# A two-helix binder on the helices of GrpE

## The target and its site

The target was GrpE from a Deltaproteobacteria bacterium, a protein best known as the nucleotide exchange factor for the chaperone DnaK. Every structure and outcome described here was computed by a structure prediction model; no assay measured any of the binding.

Target, GrpE: MLITKRIFSPNRGIRAVDENILKGKDELQEEGREQDASGSPSASKDGRRKHEKLKQEMETLRKDLQEAKQEAEQLKDRWMRAAAELDNYKKRSLRDREDLLRQAQERVIREFLPVLDNLQRALAHANNRESTEGLLEGIQMIERQFLSALEKLGVTPMEVLHQTFDPGKHEAMMQVESEEHEPNTVVQELEKGYLWQDRLLRPAKVAVSKRKQA

The site lay mostly on helices, between the target's Leu100 and Leu153. Much of it was nonpolar, with Val108, Phe112, Leu119, Ile142 and Phe146 among its residues. Around these sat charged and polar ones: Arg107, Glu111, Arg121, His125 and Arg129.

The starting binder was a 72-residue protein with two helices at the interface.

Starting binder: NRQARRQRMVAVLQKIQELFEQFFELLESGDEIDPEEQAEMYAELAERLREYAREFQRLLEEEEEEERRRRR

Backbone model:
């Protein structure tokens, strides 16, 4: 990197500085000899001319240095902006990746919930019949395995009975007249709702109370 | 045949269980897979799971209808 600052892409300033200093001294001496035709033999005139050429060379070197400093500063600014843009892109890309995967995972879990519903329905019907004992036993084992696995993932059922209706977590399918409960209270669970890692996965479908008319 | 239907119901549930196990494996070891490829793998699992879930539901509805006929 430090070598690149001196040898970076055809930056004439660095080469010109080193060679111009050496050539300038030689050229100042040669131009002092140009005055010979005038016939004015003065060492003070030759010294004055060499001094003026050296001043011009120093001025040129100062401009080249200033240009190189400005170019270095501009490159530094571009590099810093590019680095910041890359960092912002990386942060956004990671967030987008996490969101994409979360949505895909959620879809799998959602497709599993109807299976649980049908297992529960099958168990409720099978318990009312004597001749299905082998099927019931297999279904019960599978249901327990599924529930355990979902619990480990952080999928939890909602408790909704006798709670106040919450439209953010519940879907009201019907209203039932009730004297026993405050209005807008969940009185029946029609379909179990689920949370995944504290996010709503599926709302509970419920029946809510309404005031009996006078 | 009622026995054949019940055997098929268990087999369908076992396939669903296999898909769920594949889901867990992908959750645990998916970090080394390209994110778009992972998402496609989850989408395939969801579609397969949906297909077997619909088959289980159909078989269950047939079982329930046969139960109603036997009670008449």
């Amino acid at each position: 990197m430090l070598i690149t600052k001196r040898i970076f892409s055809p930056n004439r300033g660095i080469r010109a500085v080193d060679e111009n200093i050496l050539k300038g001294k030689d050229e100042l001496q040669e131009e002092g000899r140009e005055q010979d035709a005038s016939g004015s033999p003065s060492a003070s005139k030759d010294g004055r001319r060499k001094h003026e050429k050296l001043k011009q060379e120093m001025e040129t070197l100062r401009k080249d240095l200033q240009e190189a400093k400005q170019e270095a500063e501009q490159l530094k600014d571009r590099w810093m902006r590019a680095a910041a843009e890359l960092d912002n892109y990386k942060k956004r890309s990671l967030r987008d990746r996490e969101d994409l995967l979360r949505q895909a995972q959620e879809r799998v879990i959602r497709e599993f919930l109807p299976v649980l519903d049908n297992l529960q329905r099958a168990l409720a019907h099978a318990n009312n019949r004597e001749s299905t004992e082998g099927l019931l036993e297999g279904i019960q084992m599978i249901e327990r395995q599924f529930l355990s696995a979902l619990e480990k993932l952080g999928v939890t059922p909602m408790e909704v009975l006798h709670q106040t209706f919450d439209p953010g977590k519940h879907e009201a399918m019907m209203q039932v007249e009730s004297e026993e409960h405050e209005p807008n209270t969940v009185v029946q669970e029609l379909e179990k709702g689920y949370l995944w890692q504290d996010r709503l996965l599926r709302p509970a479908k419920v029946a809510v109370s309404k005031r009996k008319q006078a | 045949n009622r026995q054949a239907r019940r055997q098929r119901m268990v087999a369908v549930l076992q396939k669903i269980q296999e898909l769920f196990e594949q889901f867990f494996e992908l959750l645990e070891s998916g970090d080394e897979i390209d994110p778009e490829e992972q998402a496609e793998m989850y989408a395939e699992l969801a579609e397969r799971l949906r297909e077997y879930a619909r088959e289980f539901q159909r078989l269950l509805e047939e079982e329930e209808e046969e139960e109603r006929r036997r009670r008449r």

On helix 1, the binder's Leu13, Ile16, Phe20, Phe23, Phe24 and Leu27 met the nonpolar surface. On helix 2, Tyr42, Leu49, Phe56 and Leu60 did similar work, while Glu64 and Glu67 paired with target arginines. Each step below began from the best design so far.

## Around Phe23 on helix 1

The first step paired F23M with Q38K. The binder's Phe23 had packed against the target's Gln105, Val108, Ile109 and Leu153, and Gln38, on helix 2, had touched Leu101. The new design ranked far lower, so the start was kept. The model found no dependable placement for it, leaving no new contacts to read. One possible reason is the loss of the aromatic ring at position 23, though the pair cannot be separated.

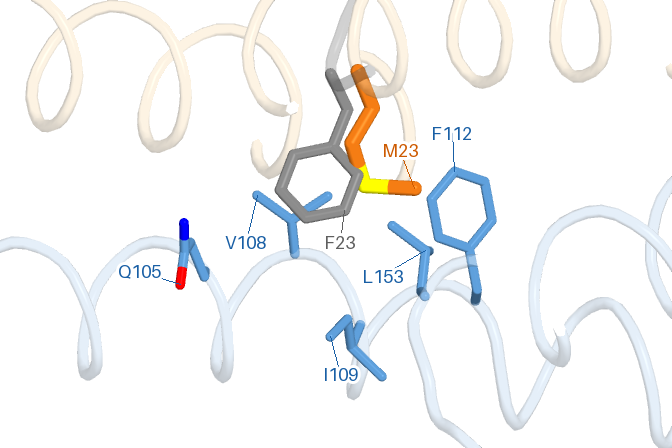
F23M on the binder, with the old side chain gray, the new one orange, and the target's Gln105, Val108, Ile109, Phe112 and Leu153 blue. Throughout, dashed lines are the polar contacts of just the one model drawn; the text counts only contacts that most of the models share.

The next step returned to Phe23 with F23A, alongside I16M. The binder's Ile16 had sat against the target's Phe112, Val115 and Phe146. This design was a far poorer predicted binder and was set aside. Again its pose could not be trusted. Alanine is much smaller than phenylalanine, so lost bulk at 23 may have contributed.

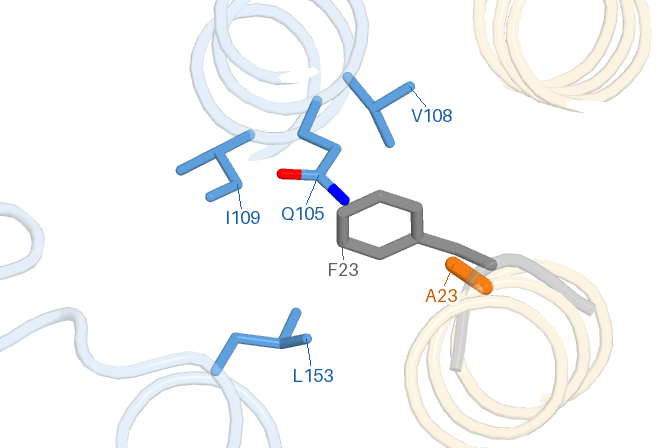
F23A on the binder, beside the target's Gln105, Val108, Ile109 and Leu153.

## Helix 2, from Ala46 to its charged end

Attention moved to helix 2 with A46K and E64A. The binder's Ala46 had rested on the target's Arg107 and Val108, and Glu64 had formed a salt bridge with Arg121. The pair came out far behind in the prediction, and the start still stood. No reliable interface was modelled. Charge offers a likely reason: a lysine was placed near one target arginine, and the partner of another was removed.

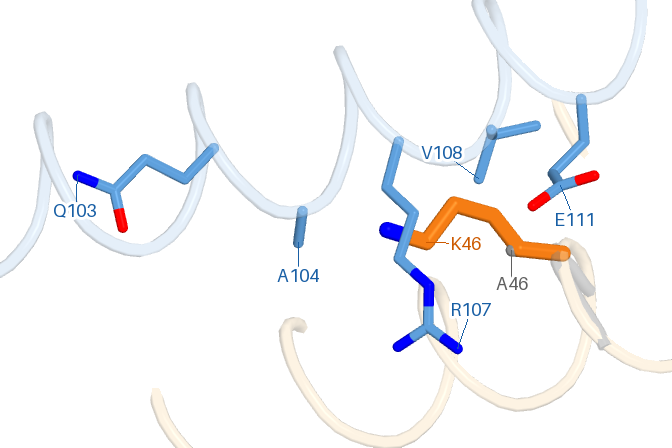
A46K, with the variant laid onto the earlier design's pose, near the target's Gln103, Ala104, Arg107, Val108 and Glu111.

Then came Y42N with R71Q. The binder's Tyr42 had packed on the target's Ala104, Gln105 and Val108 and hydrogen-bonded to Gln105. Arg71 had been close to Arg129, a like charge. This version was predicted to bind far more weakly and was not carried forward. The prediction gave no pose firm enough to interpret. Asparagine lacks tyrosine's large aromatic ring, which may be what was missed.

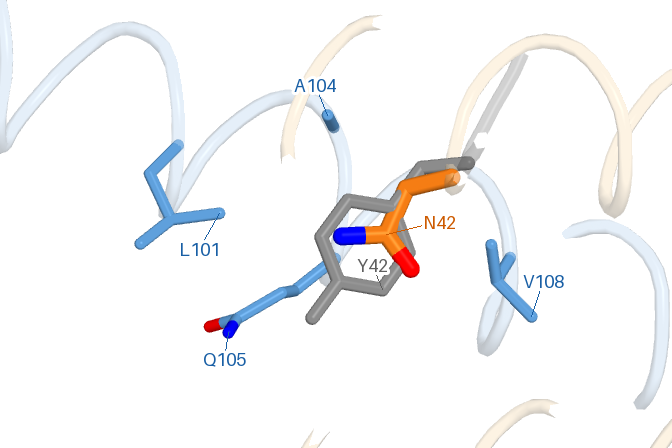
Y42N on the binder, beside the target's Leu101, Ala104, Gln105 and Val108.

## Phe24 and Leu45

The following step joined F24Y on helix 1 to L45R on helix 2. The binder's Phe24 had packed on the target's Ala149 and Leu153, while Leu45 had only grazed Val108. The result ranked far lower, and the starting design remained the reference. Where the variant would sit was left uncertain. Both substitutions brought polar groups toward nonpolar target residues, a plausible reason for the drop.

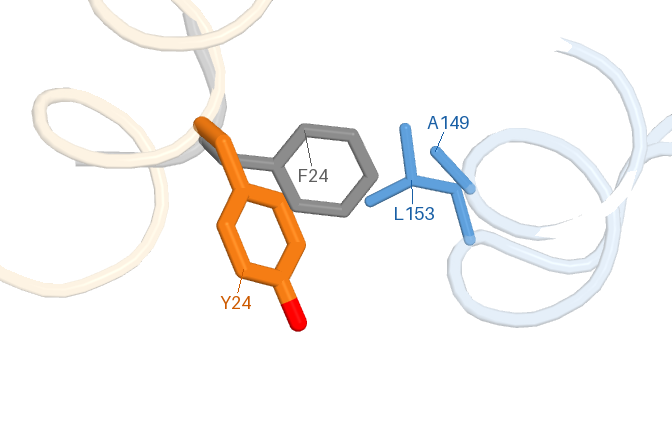
F24Y on the binder, beside the target's Ala149 and Leu153.

## Thr or Glu at 61, Asp or Glu at 67

Near the end of helix 2, E61T and E67D were made together. The binder's Glu61 had made only slight contact with the target's Arg121; Glu67 had packed on Arg129 and formed a salt bridge with it. This design was a better predicted binder and became the best so far. Thr61 now hydrogen-bonded to Arg121. Asp67 kept the Arg129 salt bridge and added packing and a hydrogen bond to His125, while the binder's Arg6 lost its contact with Thr132. The added polar contacts may explain the gain, but the two substitutions' shares are unknown.

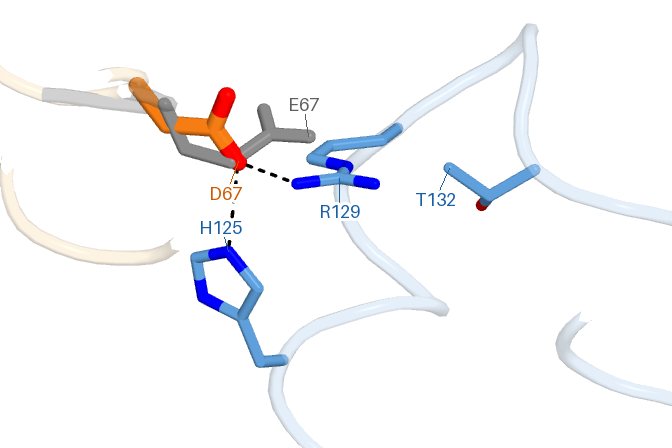
E67D on the binder, beside the target's His125, Arg129 and Thr132.

## Position 49 in the middle of helix 2

L49V was tried alone. The binder's Leu49 had packed on the target's Glu111 and Phe112. The valine version ranked higher and was carried forward. Val49 touched the same two residues, and the binder's Tyr42 gained a contact with Leu101. Those contacts do not clearly explain the improvement.

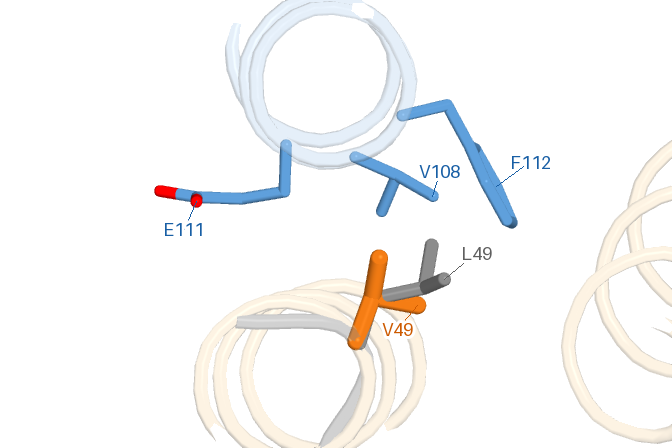
L49V on the binder, beside the target's Val108, Glu111 and Phe112.

## Aromatic residues on both helices

F20Y came with D67Y. In the best design so far, the binder's Phe20 packed on the target's Phe112, Phe146, Ala149 and Leu150, and Asp67 packed on and hydrogen-bonded to His125. The pair was a poorer predicted binder and was dropped. Tyr20 lost Leu150, Tyr67 held no steady contact, and the binder's Gln17 lost Ile142. The vanished hydrogen bond to His125 is one likely cost.

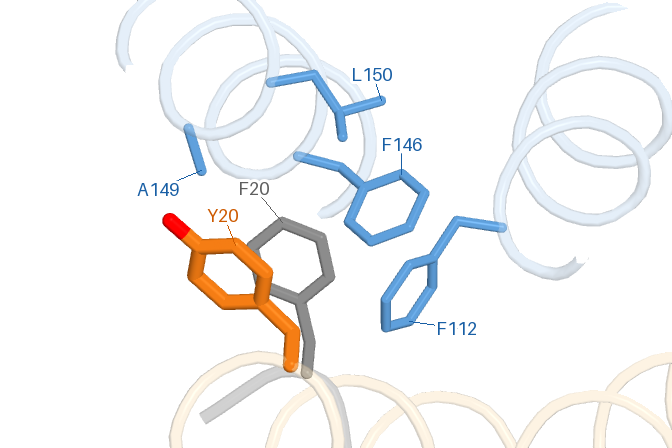
F20Y on the binder, beside the target's Phe112, Phe146, Ala149 and Leu150.

Next, F56Y was combined with E64Y. The binder's Phe56 had packed on the target's Asn118 and Leu119; Glu64 had held its salt bridge with Arg121 and touched His125. Together they came out far behind in the prediction, so the valine-49 design stayed in place. Tyr56 kept only Asn118, and Tyr64 only His125. Thr61 also lost its hydrogen bond to Arg121, and Tyr42 its contact with Leu101. Loss of the negative charge facing Arg121 probably hurt.

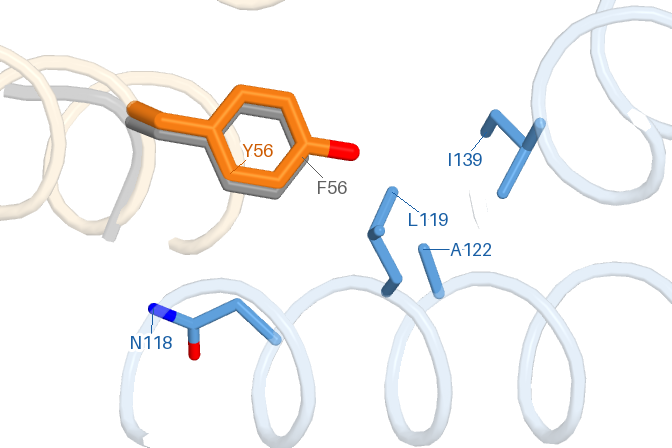
F56Y on the binder, beside the target's Asn118, Leu119, Ala122 and Ile139.

Tyr42 came up again in Y42I, paired with A53Y. By now Tyr42 touched the target's Leu101, Ala104, Gln105 and Val108, with its hydrogen bond to Gln105 intact. Ala53 lay near Glu111, Val115 and Asn118 with little real contact. The prediction put this design far lower, and it went no further. It had no well-defined pose. Isoleucine is nonpolar but has neither the ring nor the hydroxyl of tyrosine, which may matter here.

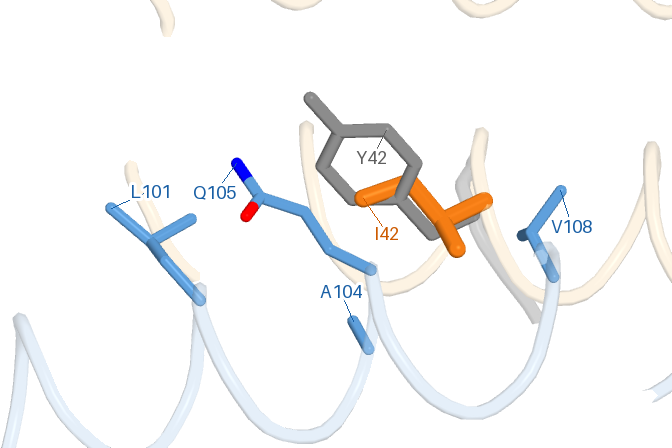
Y42I on the binder, beside the target's Leu101, Ala104, Gln105 and Val108.

## Position 49 again, and Phe24

V49N was joined by R71D. The binder's Val49 packed on the target's Glu111 and Phe112, and Arg71 still faced the like charge of Arg129. The double variant was predicted to bind more weakly, leaving the best design unchanged. Yet Asn49 hydrogen-bonded to the backbone of Glu111 and still packed on Phe112, and Asp71 formed a salt bridge with Arg129. Asparagine's polarity may suit Phe112 poorly, but the contacts alone would not have foretold this result.

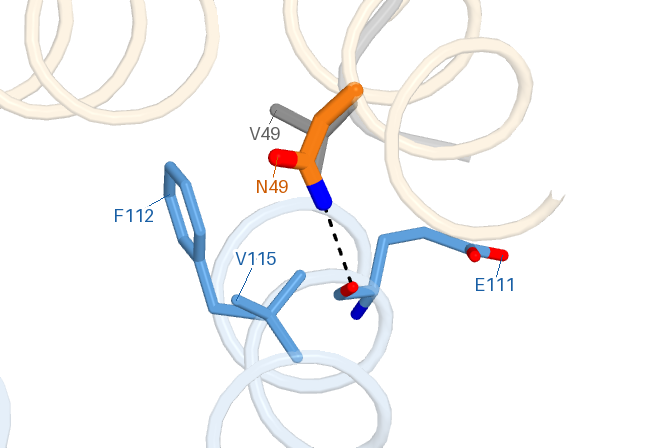
V49N on the binder, beside the target's Glu111, Phe112 and Val115.

F24L was then tested by itself, at a binder residue that packed on the target's Ala149 and Leu153. It ranked lower, and Phe24 was retained. Leu24 reached Leu153 but no longer Ala149, as might be expected of a smaller side chain.

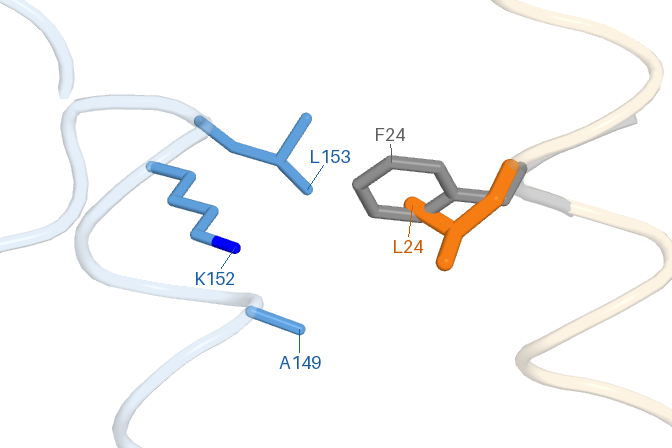
F24L on the binder, beside the target's Ala149, Lys152 and Leu153.

## Size at positions 46 and 60

A46V and L60W both added bulk. The binder's Ala46 packed on the target's Val108, and Leu60 on Asn118, Arg121 and Ala122. The outcome was a far poorer predicted binder, which was not kept. Val46 gained Arg107 and Glu111, but Trp60 kept only Ala122. Elsewhere, Pro35, Ala39 and Gln57 lost contacts, while Phe20, Leu45 and Arg50 gained some. The extra bulk may have fitted badly, though which residue was responsible is unclear.

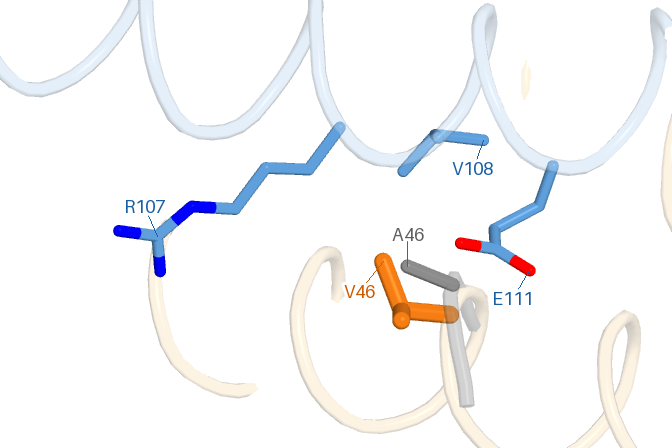
A46V on the binder, beside the target's Arg107, Val108 and Glu111.

## Val10 and Gln17 on helix 1

V10F was paired with V49I. The binder's Val10 had scarcely met the target's Leu135, while Val49 packed on Glu111 and Phe112. This design was predicted to bind more tightly and replaced the best so far. Phe10 now packed on Leu135, Gly138, Ile139 and Ile142; Ile49 kept Val49's contacts, and Gln17 lost Ile142. Phe10's larger nonpolar surface is a likely contributor, but the shares were not separated.

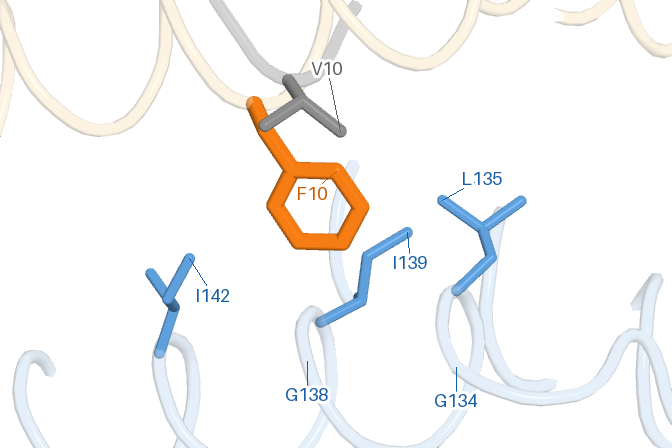
V10F on the binder, beside the target's Gly134, Leu135, Gly138, Ile139 and Ile142.

Q17L was made alone. The binder's Gln17 hydrogen-bonded to the target's Gln145 and packed on Phe146. The outcome was level with the best design so far, which therefore stayed as it was. Leu17 packed on Ile142, Gln145 and Phe146, while the binder's Glu47 lost its salt bridge with Arg107. Added nonpolar packing may have offset the lost polar contacts.

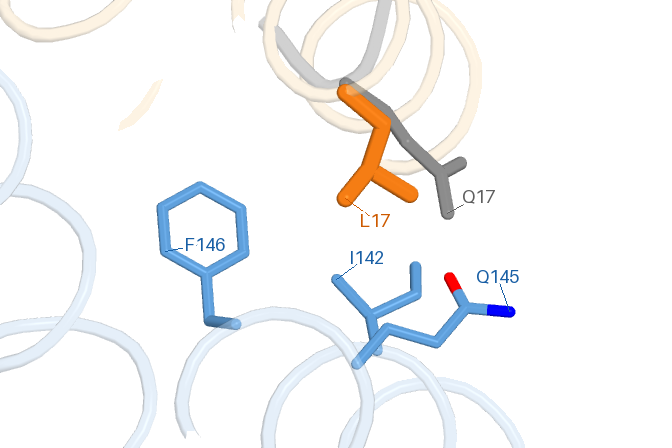
Q17L on the binder, beside the target's Ile142, Gln145 and Phe146.

## What this target wants from a binder

The best design overall was the one carrying V10F and V49I on top of the earlier gains. It differed from the start at positions 10, 49, 61 and 67, and ranked far higher in the prediction.

Final binder: NRQARRQRMFAVLQKIQELFEQFFELLESGDEIDPEEQAEMYAELAERIREYAREFQRLLTEEEEEDRRRRR

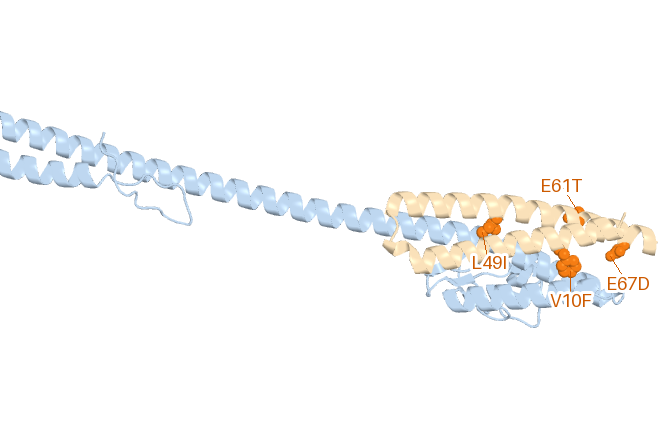
The whole final complex, with the target pale blue, the binder pale orange, and the side chains that differ from the start shown as orange spheres.

The predictions favored a nonpolar helix 1, with phenylalanine at 10, 20, 23 and 24. The evidence was cleanest at 24, where leucine alone did worse; the other three were tested only in pairs. Position 17 tolerated glutamine or leucine equally.

On helix 2, they favored tyrosine at 42, small alanine at 46, phenylalanine at 56 and leucine at 60, again judged from paired substitutions. At 49, valine outranked leucine on its own; isoleucine arrived with Phe10, and asparagine fared worse in a pair. Near the target's Arg121 and His125, threonine at 61, glutamate at 64 and aspartate at 67 looked suitable.

The predictions advised against shrinking Phe23, replacing Tyr42, placing lysine at 46 near Arg107, or removing Glu64's charge, though each warning came from combined changes. Position 71 remained unresolved: even a new salt bridge there accompanied a poorer result.